Side-chain substitutions in a nanobody designed against a DUF427 domain-containing protein

The target was a DUF427 domain-containing protein with the sequence: MKALVGDTVVAEAASEAVVLVEGNAYFPPDSVTADVLRDSPTPYTCPWKGRARYHDVVIGETVLRDGAWSYPDIKESAAVRVGRDFSGYVAFDVREVRIEN

The starting nanobody, numbered sequentially rather than by an antibody scheme, was: QWQLVESGGGLVQAGGSLRLSCTASGRTISNNFLGWYRQTAGNEREWVAYIDSYGYTYYADSVKGRFTISRDNAKNTVYLQMNSLKPEDTAVYYCAATQSRIVRLSGTDTVDSWGQGTPVTVSS

Folding the sequences together gives this model.
Amino acid sequence: MKALVGDTVVAEAASEAVVLVEGNAYFPPDSVTADVLRDSPTPYTCPWKGRARYHDVVIGETVLRDGAWSYPDIKESAAVRVGRDFSGYVAFDVREVRIEN
Amino acid sequence: QWQLVESGGGLVQAGGSLRLSCTASGRTISNNFLGWYRQTAGNEREWVAYIDSYGYTYYADSVKGRFTISRDNAKNTVYLQMNSLKPEDTAVYYCAATQSRIVRLSGTDTVDSWGQGTPVTVSS
Repeated sequence: MKALVGDTVVAEAASEAVVLVEGNAYFPPDSVTADVLRDSPTPYTCPWKGRARYHDVVIGETVLRDGAWSYPDIKESAAVRVGRDFSGYVAFDVREVRIEN
Repeated sequence: QWQLVESGGGLVQAGGSLRLSCTASGRTISNNFLGWYRQTAGNEREWVAYIDSYGYTYYADSVKGRFTISRDNAKNTVYLQMNSLKPEDTAVYYCAATQSRIVRLSGTDTVDSWGQGTPVTVSS
């Protein structure tokens, strides 16, 4: 499974390593292309997943503001609900980032 | 609406330094991308530097290692420290701001607001 911005791959992992949560593909952190993520100060806390961390996606001279997010420490109830601990996994905004199998 | 006011331009000899300032009014800079562009006569504005809301900095290859962008959120001000200036750095420098979700640094189509420009002349 690949996440792309135009022709640039920003994450790639085997489909079984990706976690699908609420229709978003969560990629293992080690599957994200080096140096494409920058921290964002945008705050959000999901009622059931926990505190989110937003990231900008930076590709050459294009910046997608808040184009990615992760949950560094999901709630234990979220891990039970999903059946996997996806803490630190990265999801992308599909309005700007294309997901391919 | 943003209002952006540049200052600090002038005449300087090659190898010299200048510090440009851009003070914003109407909105705070704390959650916005702010940057510098420059323009020579007969050409389009070219990107120079950008600083994001988290403080990450981005530079055009032509200025990397010589220019430093910084921000002071308390003063609502962005700075461009220009060192080791060259005659090819001669241009009108514009402050630019955007709240766009997509920022394309190599163009101007994602810029929401411009300053009036401050001229910089680097003599050889």

All structures and outcomes described here were computed, and no measurement of affinity supports them.

The first candidate changed serine 100 to tryptophan in the nanobody's CDR3, where the serine only grazed the target's Arg65. It was far inferior to the starting design by the score. No reliable binding pose was predicted. The serine's slight contact did not explain so large an effect, although the bulky indole may have been hard for the loop to accommodate.

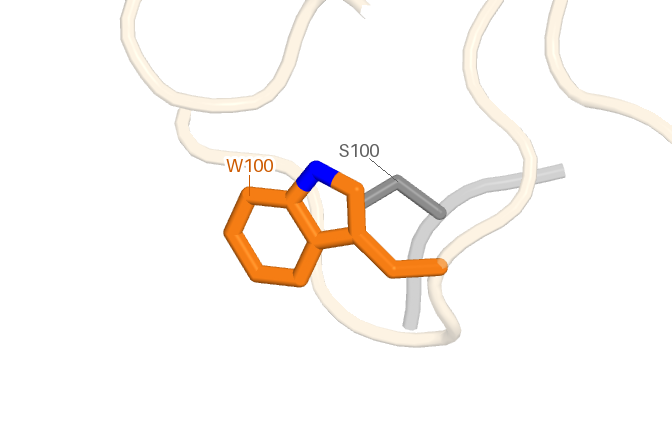
Serine 100 to tryptophan, with the old side chain in gray and the new one in orange; target residues, blue in the close-ups, are too distant to appear here. The close-ups each come from a single predicted structure, whose polar contacts are dashed; the discussion ignores those that don't recur across predictions.

The next substitution was arginine 101 to glutamate, also in CDR3. The arginine shared a main-chain hydrogen bond with the target's Arg65 and formed salt bridges with its Asp93 and Glu96, while lying near the like-charged Arg95. By the score, this candidate was far inferior. It could not be placed on the target with confidence, probably because reversing the charge turned attraction to the acidic residues into repulsion.

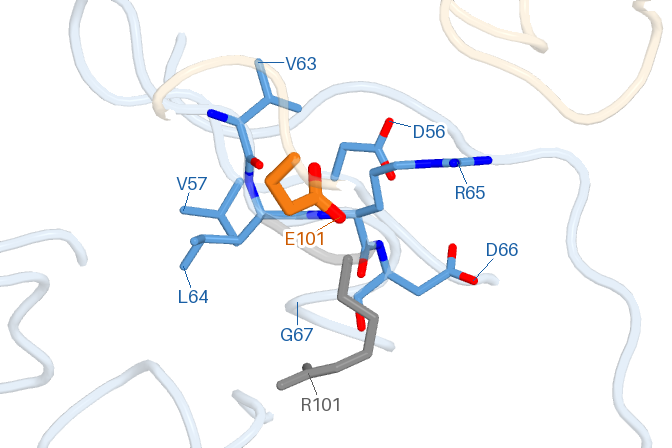
Arginine 101 to glutamate, laid onto the earlier design's pose, with target residues including Leu64, Arg65 and Asp66.

Arginine 104 to isoleucine altered a CDR3 residue that merely brushed the target's Glu61 and Thr62. The result was inferior by the score, and its pose was uncertain. The contacts offered little explanation, though a hydrophobic, β-branched side chain may have suited this polar margin poorly.

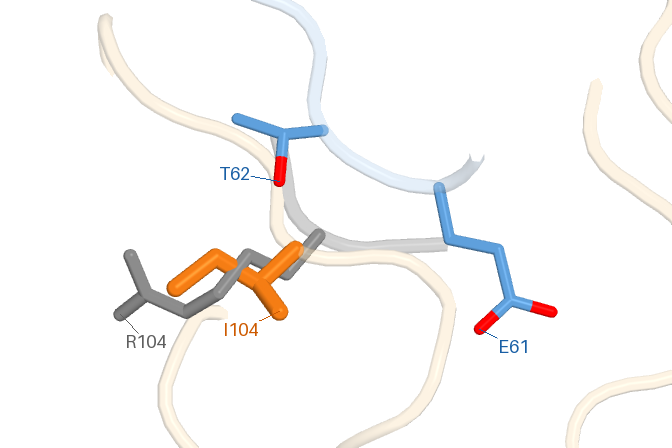
Arginine 104 to isoleucine beside the target's Glu61 and Thr62.

In CDR2, tyrosine 56 to aspartate replaced a ring that lay against Arg38 and Asp39 on a target strand. The score ranked this candidate far inferior. No dependable complex emerged. Aspartate presumably could not cover the same surface, and any attraction to Arg38 may have been offset by repulsion from Asp39.

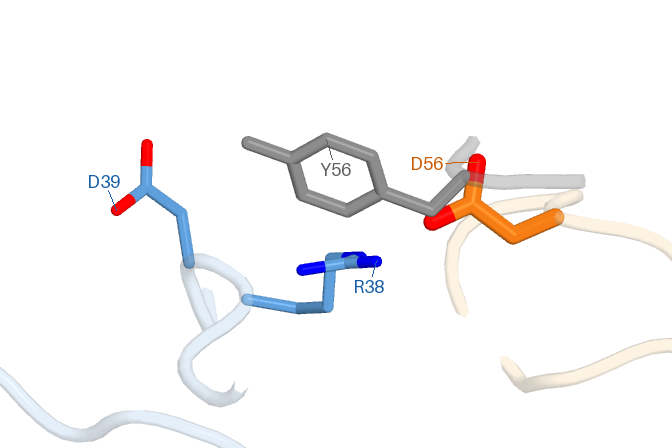
Tyrosine 56 to aspartate, with the target's Arg38 and Asp39.

Phenylalanine 33 to glutamine changed a CDR1 residue that rested on the target's Val63 and Arg65. This candidate was inferior by the score and lacked a well-defined pose. An aromatic ring can pack against both a valine and the long side chain of an arginine, which a flexible, polar amide probably did less well.

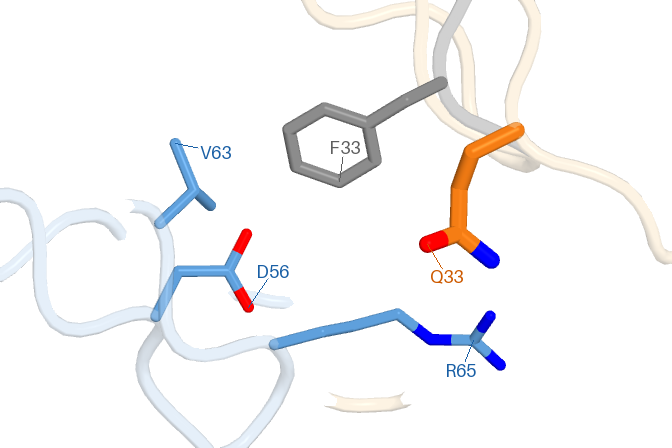
Phenylalanine 33 to glutamine near the target's Asp56, Val63 and Arg65.

Serine 53 to phenylalanine enlarged a CDR2 residue that sat against Pro41 in a target loop. It proved inferior by the score. The modelling did not settle on a binding mode. Aromatic rings often stack well on proline, but there may have been too little room for one here.

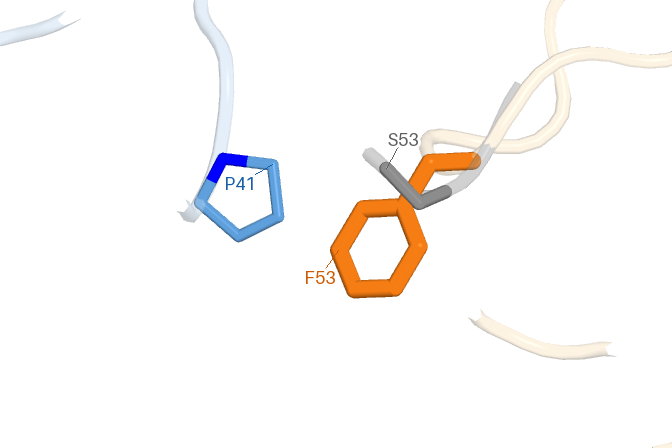
Serine 53 to phenylalanine next to the target's Pro41.

Another candidate changed phenylalanine 33 to histidine, putting a different ring where the nanobody met the target's Val63 and Arg65. By the score it was inferior, and its placement remained doubtful. Aromatic character alone seemed insufficient, perhaps because imidazole is smaller and more polar than a phenyl ring.

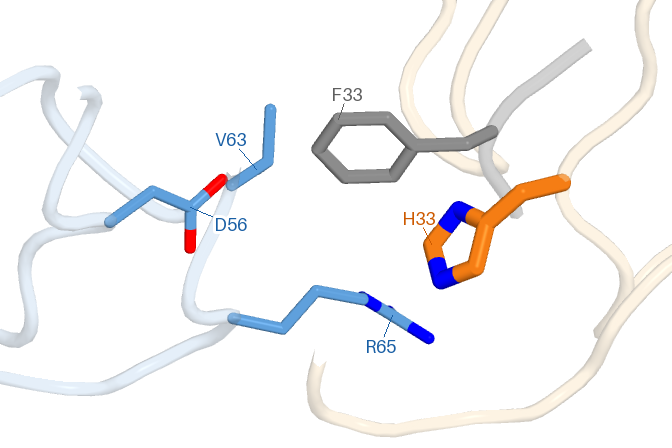
Phenylalanine 33 to histidine, with the target's Asp56, Val63 and Arg65.

Leucine 105 to aspartate lay in CDR3. The leucine made a main-chain hydrogen bond with the target's Glu61 and nestled against both that residue and Val63. The candidate was far inferior by the score, with no trustworthy pose. The substitution probably removed hydrophobic cover from Val63 while bringing a negative charge close to Glu61.

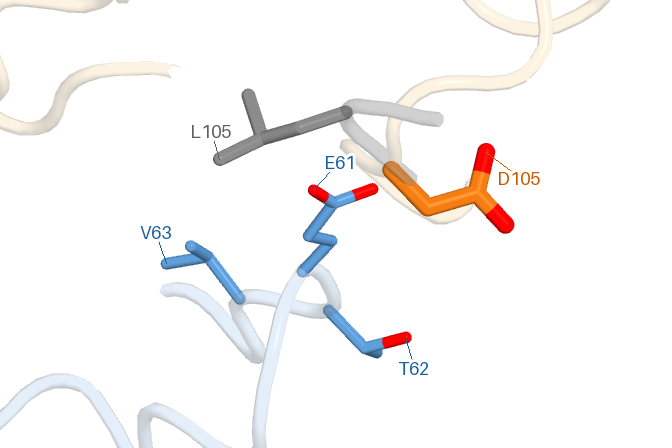
Leucine 105 to aspartate, superimposed on the earlier design's pose, with the target's Glu61, Thr62 and Val63.

Phenylalanine 33 to glutamate put an acid in place of the CDR1 ring that contacted the target's Val63 and Arg65. The score placed it far inferior to the starting design. No convincing arrangement of the two chains was found. Any pairing with Arg65 apparently failed to repay the lost packing, and the target's nearby Asp56 may have repelled the carboxylate.

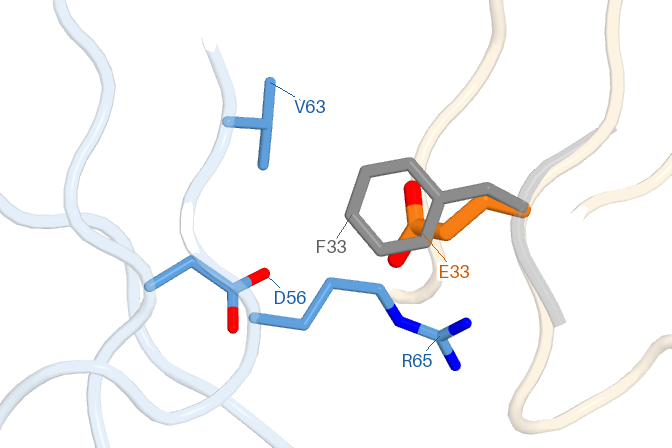
Phenylalanine 33 to glutamate among the target's Asp56, Val63 and Arg65.

Tyrosine 58 to tryptophan enlarged the CDR2 ring that covered the target's strand residues Val58 and Val63. This candidate was inferior by the score. Its contacts could not be assigned reliably. Since both side chains can pack on valines, the size or shape of the indole was the likelier difficulty.

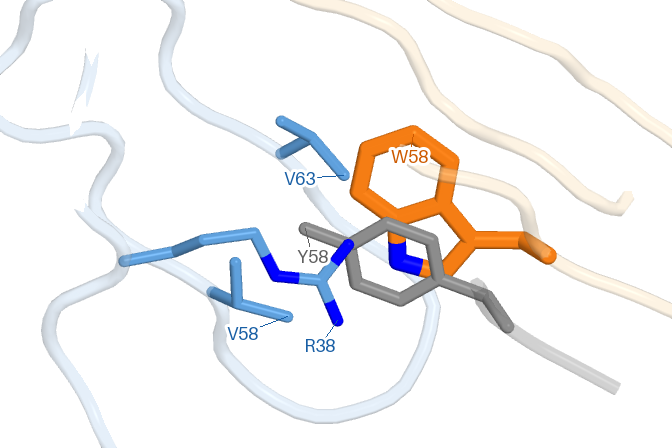
Tyrosine 58 to tryptophan, with the target's Arg38, Val58 and Val63.

In CDR3, isoleucine 102 to histidine replaced a side chain that leaned on the target's Leu64 and Glu96. The outcome was inferior by the score, and the predicted complex was uncertain. A flat, polar ring was probably a poorer partner for Leu64 than an aliphatic group.

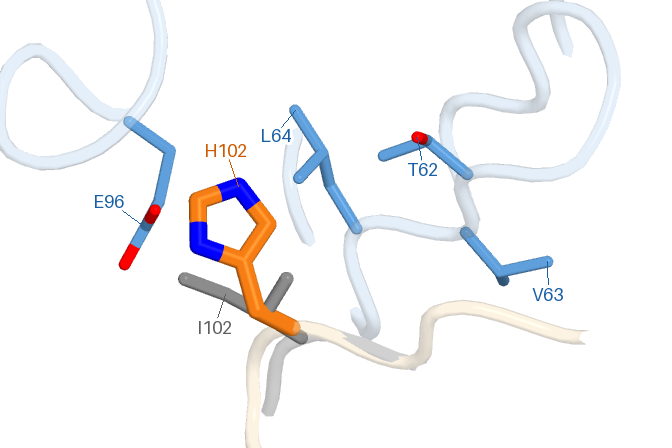
Isoleucine 102 to histidine near the target's Thr62, Val63, Leu64 and Glu96.

Phenylalanine 33 to isoleucine kept a hydrophobic residue at the CDR1 contact with the target's Val63 and Arg65. By the score, it was far inferior, and it yielded no reliable pose. Taken with glutamine, histidine and glutamate, this suggested that the site favored a side chain that was both flat and hydrophobic. The starting sequence remained the best design so far.

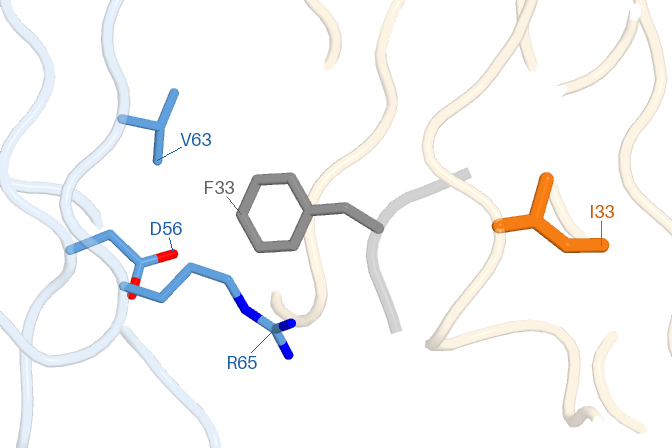
Phenylalanine 33 to isoleucine, laid onto the earlier design's pose, with the target's Asp56, Val63 and Arg65.

Serine 53 to aspartate added a charge to the CDR2 position that touched the target's Pro41. This candidate was superior by the score and became the best design so far. Asp53 formed a salt bridge with the target's Arg65, a residue already contacted by CDR1 and CDR3. A short acid probably supplied a complementary charge without the bulk that phenylalanine had brought.

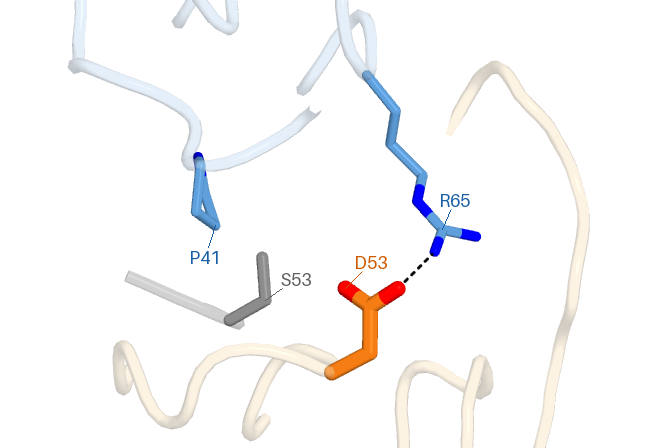
Serine 53 to aspartate, with the target's Pro41 and Arg65.

With Asp53 retained, the next candidate changed tyrosine 54 to glycine. In that background, the CDR2 tyrosine lay against the target's Pro41 and hydrogen-bonded to its Thr42. The score ranked the candidate superior, and the substitution was carried forward. Gly54 scarcely reached Pro41, but the nanobody's Asp53 now packed against the proline. Removing the ring, or giving the backbone more freedom, may have let the loop settle in a way that outweighed the lost contacts.

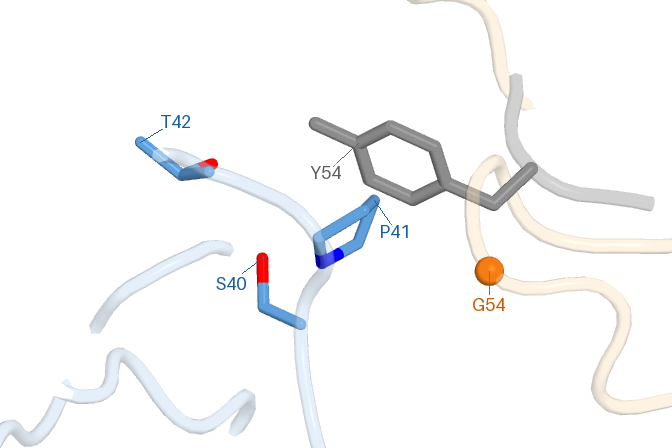
Tyrosine 54 to glycine beside the target's Ser40, Pro41 and Thr42.

Aspartate 52 to serine was then made in the same loop, where the nanobody's aspartate lay close to the target's Asp56. The candidate was far superior by the score and became the best design so far. Ser52 made only marginal contact with Asp56. Elsewhere, the nanobody's Tyr56 lost a hydrogen bond to the target's Arg38 but gained packing on Asp39, and the nanobody's Thr98 gained a backbone hydrogen bond to the target's Arg65. Relief of repulsion between the two carboxylates was the likeliest cause, possibly aided by these adjustments.

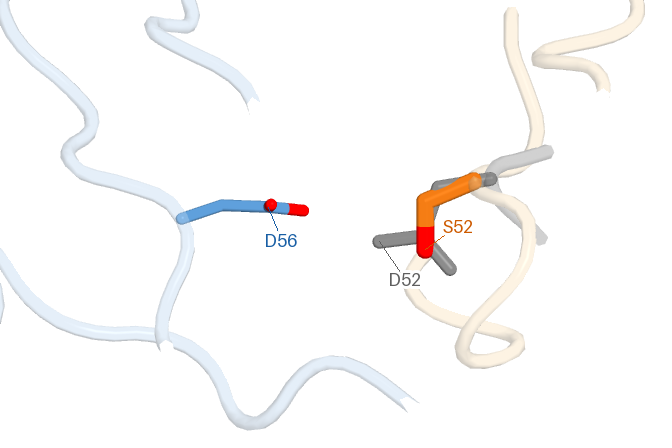
Aspartate 52 to serine, with the target's Asp56.

In the design carrying Ser52, Asp53 and Gly54, arginine 104 to histidine replaced the CDR3 residue that lightly touched the target's Glu61 and Thr62. The two designs were about equal by the score, so arginine was kept. His104 packed against Thr62 without evident benefit. The position may accept polar residues more readily than isoleucine, although that substitution had been made in a different background.

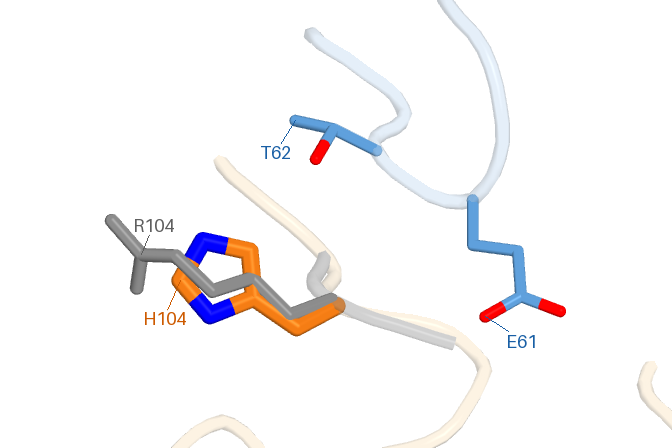
Arginine 104 to histidine near the target's Glu61 and Thr62.

Valine 103 to leucine lengthened a CDR3 residue that shared a main-chain hydrogen bond with the target's Val63 and rested against its Arg65. By the score, this was inferior to the best design so far. Leu103 kept the hydrogen bond but lost the Arg65 contact, and the nanobody's Tyr58 no longer packed on Val63. The longer, differently branched side chain seemed to disturb a close fit involving both CDR2 and CDR3.

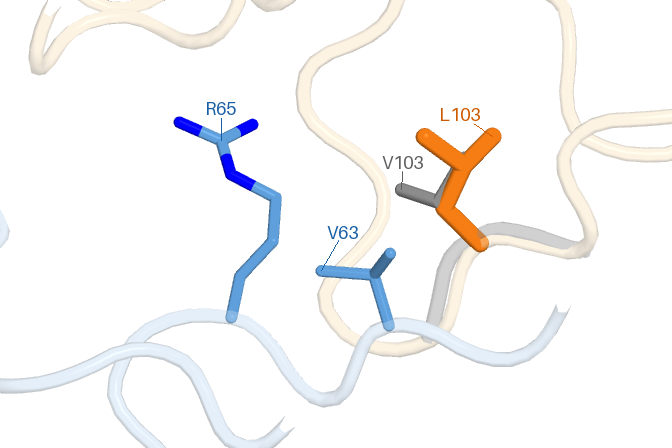
Valine 103 to leucine, with the target's Val63 and Arg65.

Serine 100 to phenylalanine placed a ring at the CDR3 position that barely reached the target's Arg65. The candidate was comparable by the score and was not carried forward. Phe100 made a backbone hydrogen bond to Arg65, but the ring gained no packing on the target. Bulk alone therefore did not account for the tryptophan result, which may have reflected either the larger indole or the earlier background.

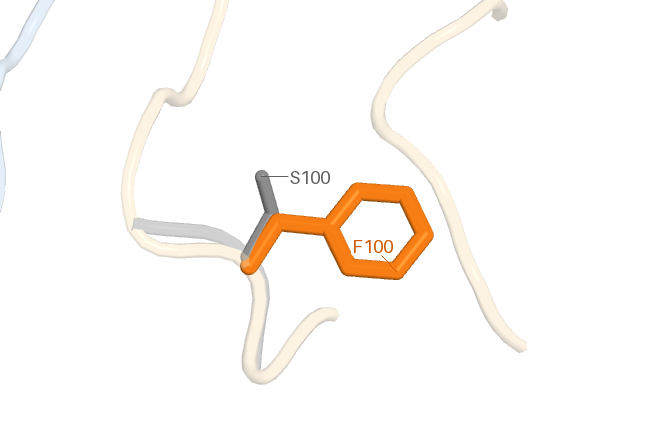
Serine 100 to phenylalanine, with no target residue near enough to be drawn.

The best design overall combined aspartate 52 to serine, serine 53 to aspartate and tyrosine 54 to glycine. It was far superior to the starting design by the score, and its interface was predicted with confidence. Its sequence was: QWQLVESGGGLVQAGGSLRLSCTASGRTISNNFLGWYRQTAGNEREWVAYISDGGYTYYADSVKGRFTISRDNAKNTVYLQMNSLKPEDTAVYYCAATQSRIVRLSGTDTVDSWGQGTPVTVSS

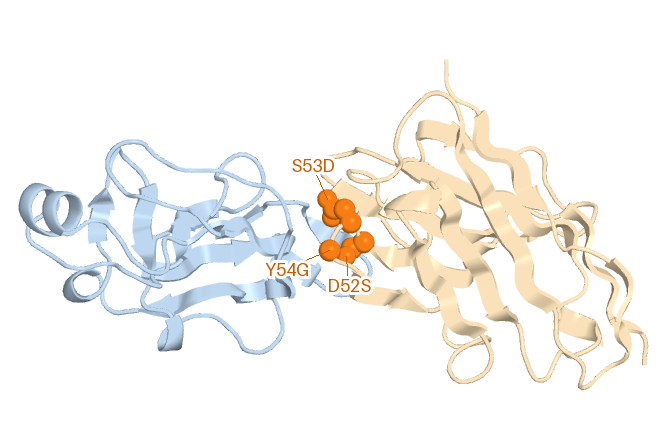
The whole final complex, with the target in pale blue, the nanobody in pale orange and the side chains that differ from the start as orange spheres.

Taken together, the predictions favored a binder whose CDR3 residues 101, 103 and 105 paired through the main chain with the target's Arg65, Val63 and Glu61, respectively. Along this stretch they favored arginine at 101 for its salt bridge to the target's Glu96, aliphatic side chains at 102 and 105, and a compact valine at 103. The nanobody's Phe33 and Tyr58 supplied aromatic packing around the target's Val63, and its Tyr56 covered the target's Arg38 and Asp39. Positions 100 and 104 were peripheral, tolerating phenylalanine and histidine in the final background, though not tryptophan and isoleucine in the starting one.

In CDR2, the predictions favored a small neutral residue at 52, a short acid at 53 and glycine at 54. The placement of charge appeared to matter, since aspartate at either 52 or 53 lay near the target's Asp56, but only at 53 did it form a salt bridge with the target's Arg65. For predicted binding, the features to avoid were acids at nanobody positions 33, 52, 56, 101 and 105, polar or branched replacements for Phe33, a polar ring at 102, a bulky ring at 53, and larger side chains at 58 and 103.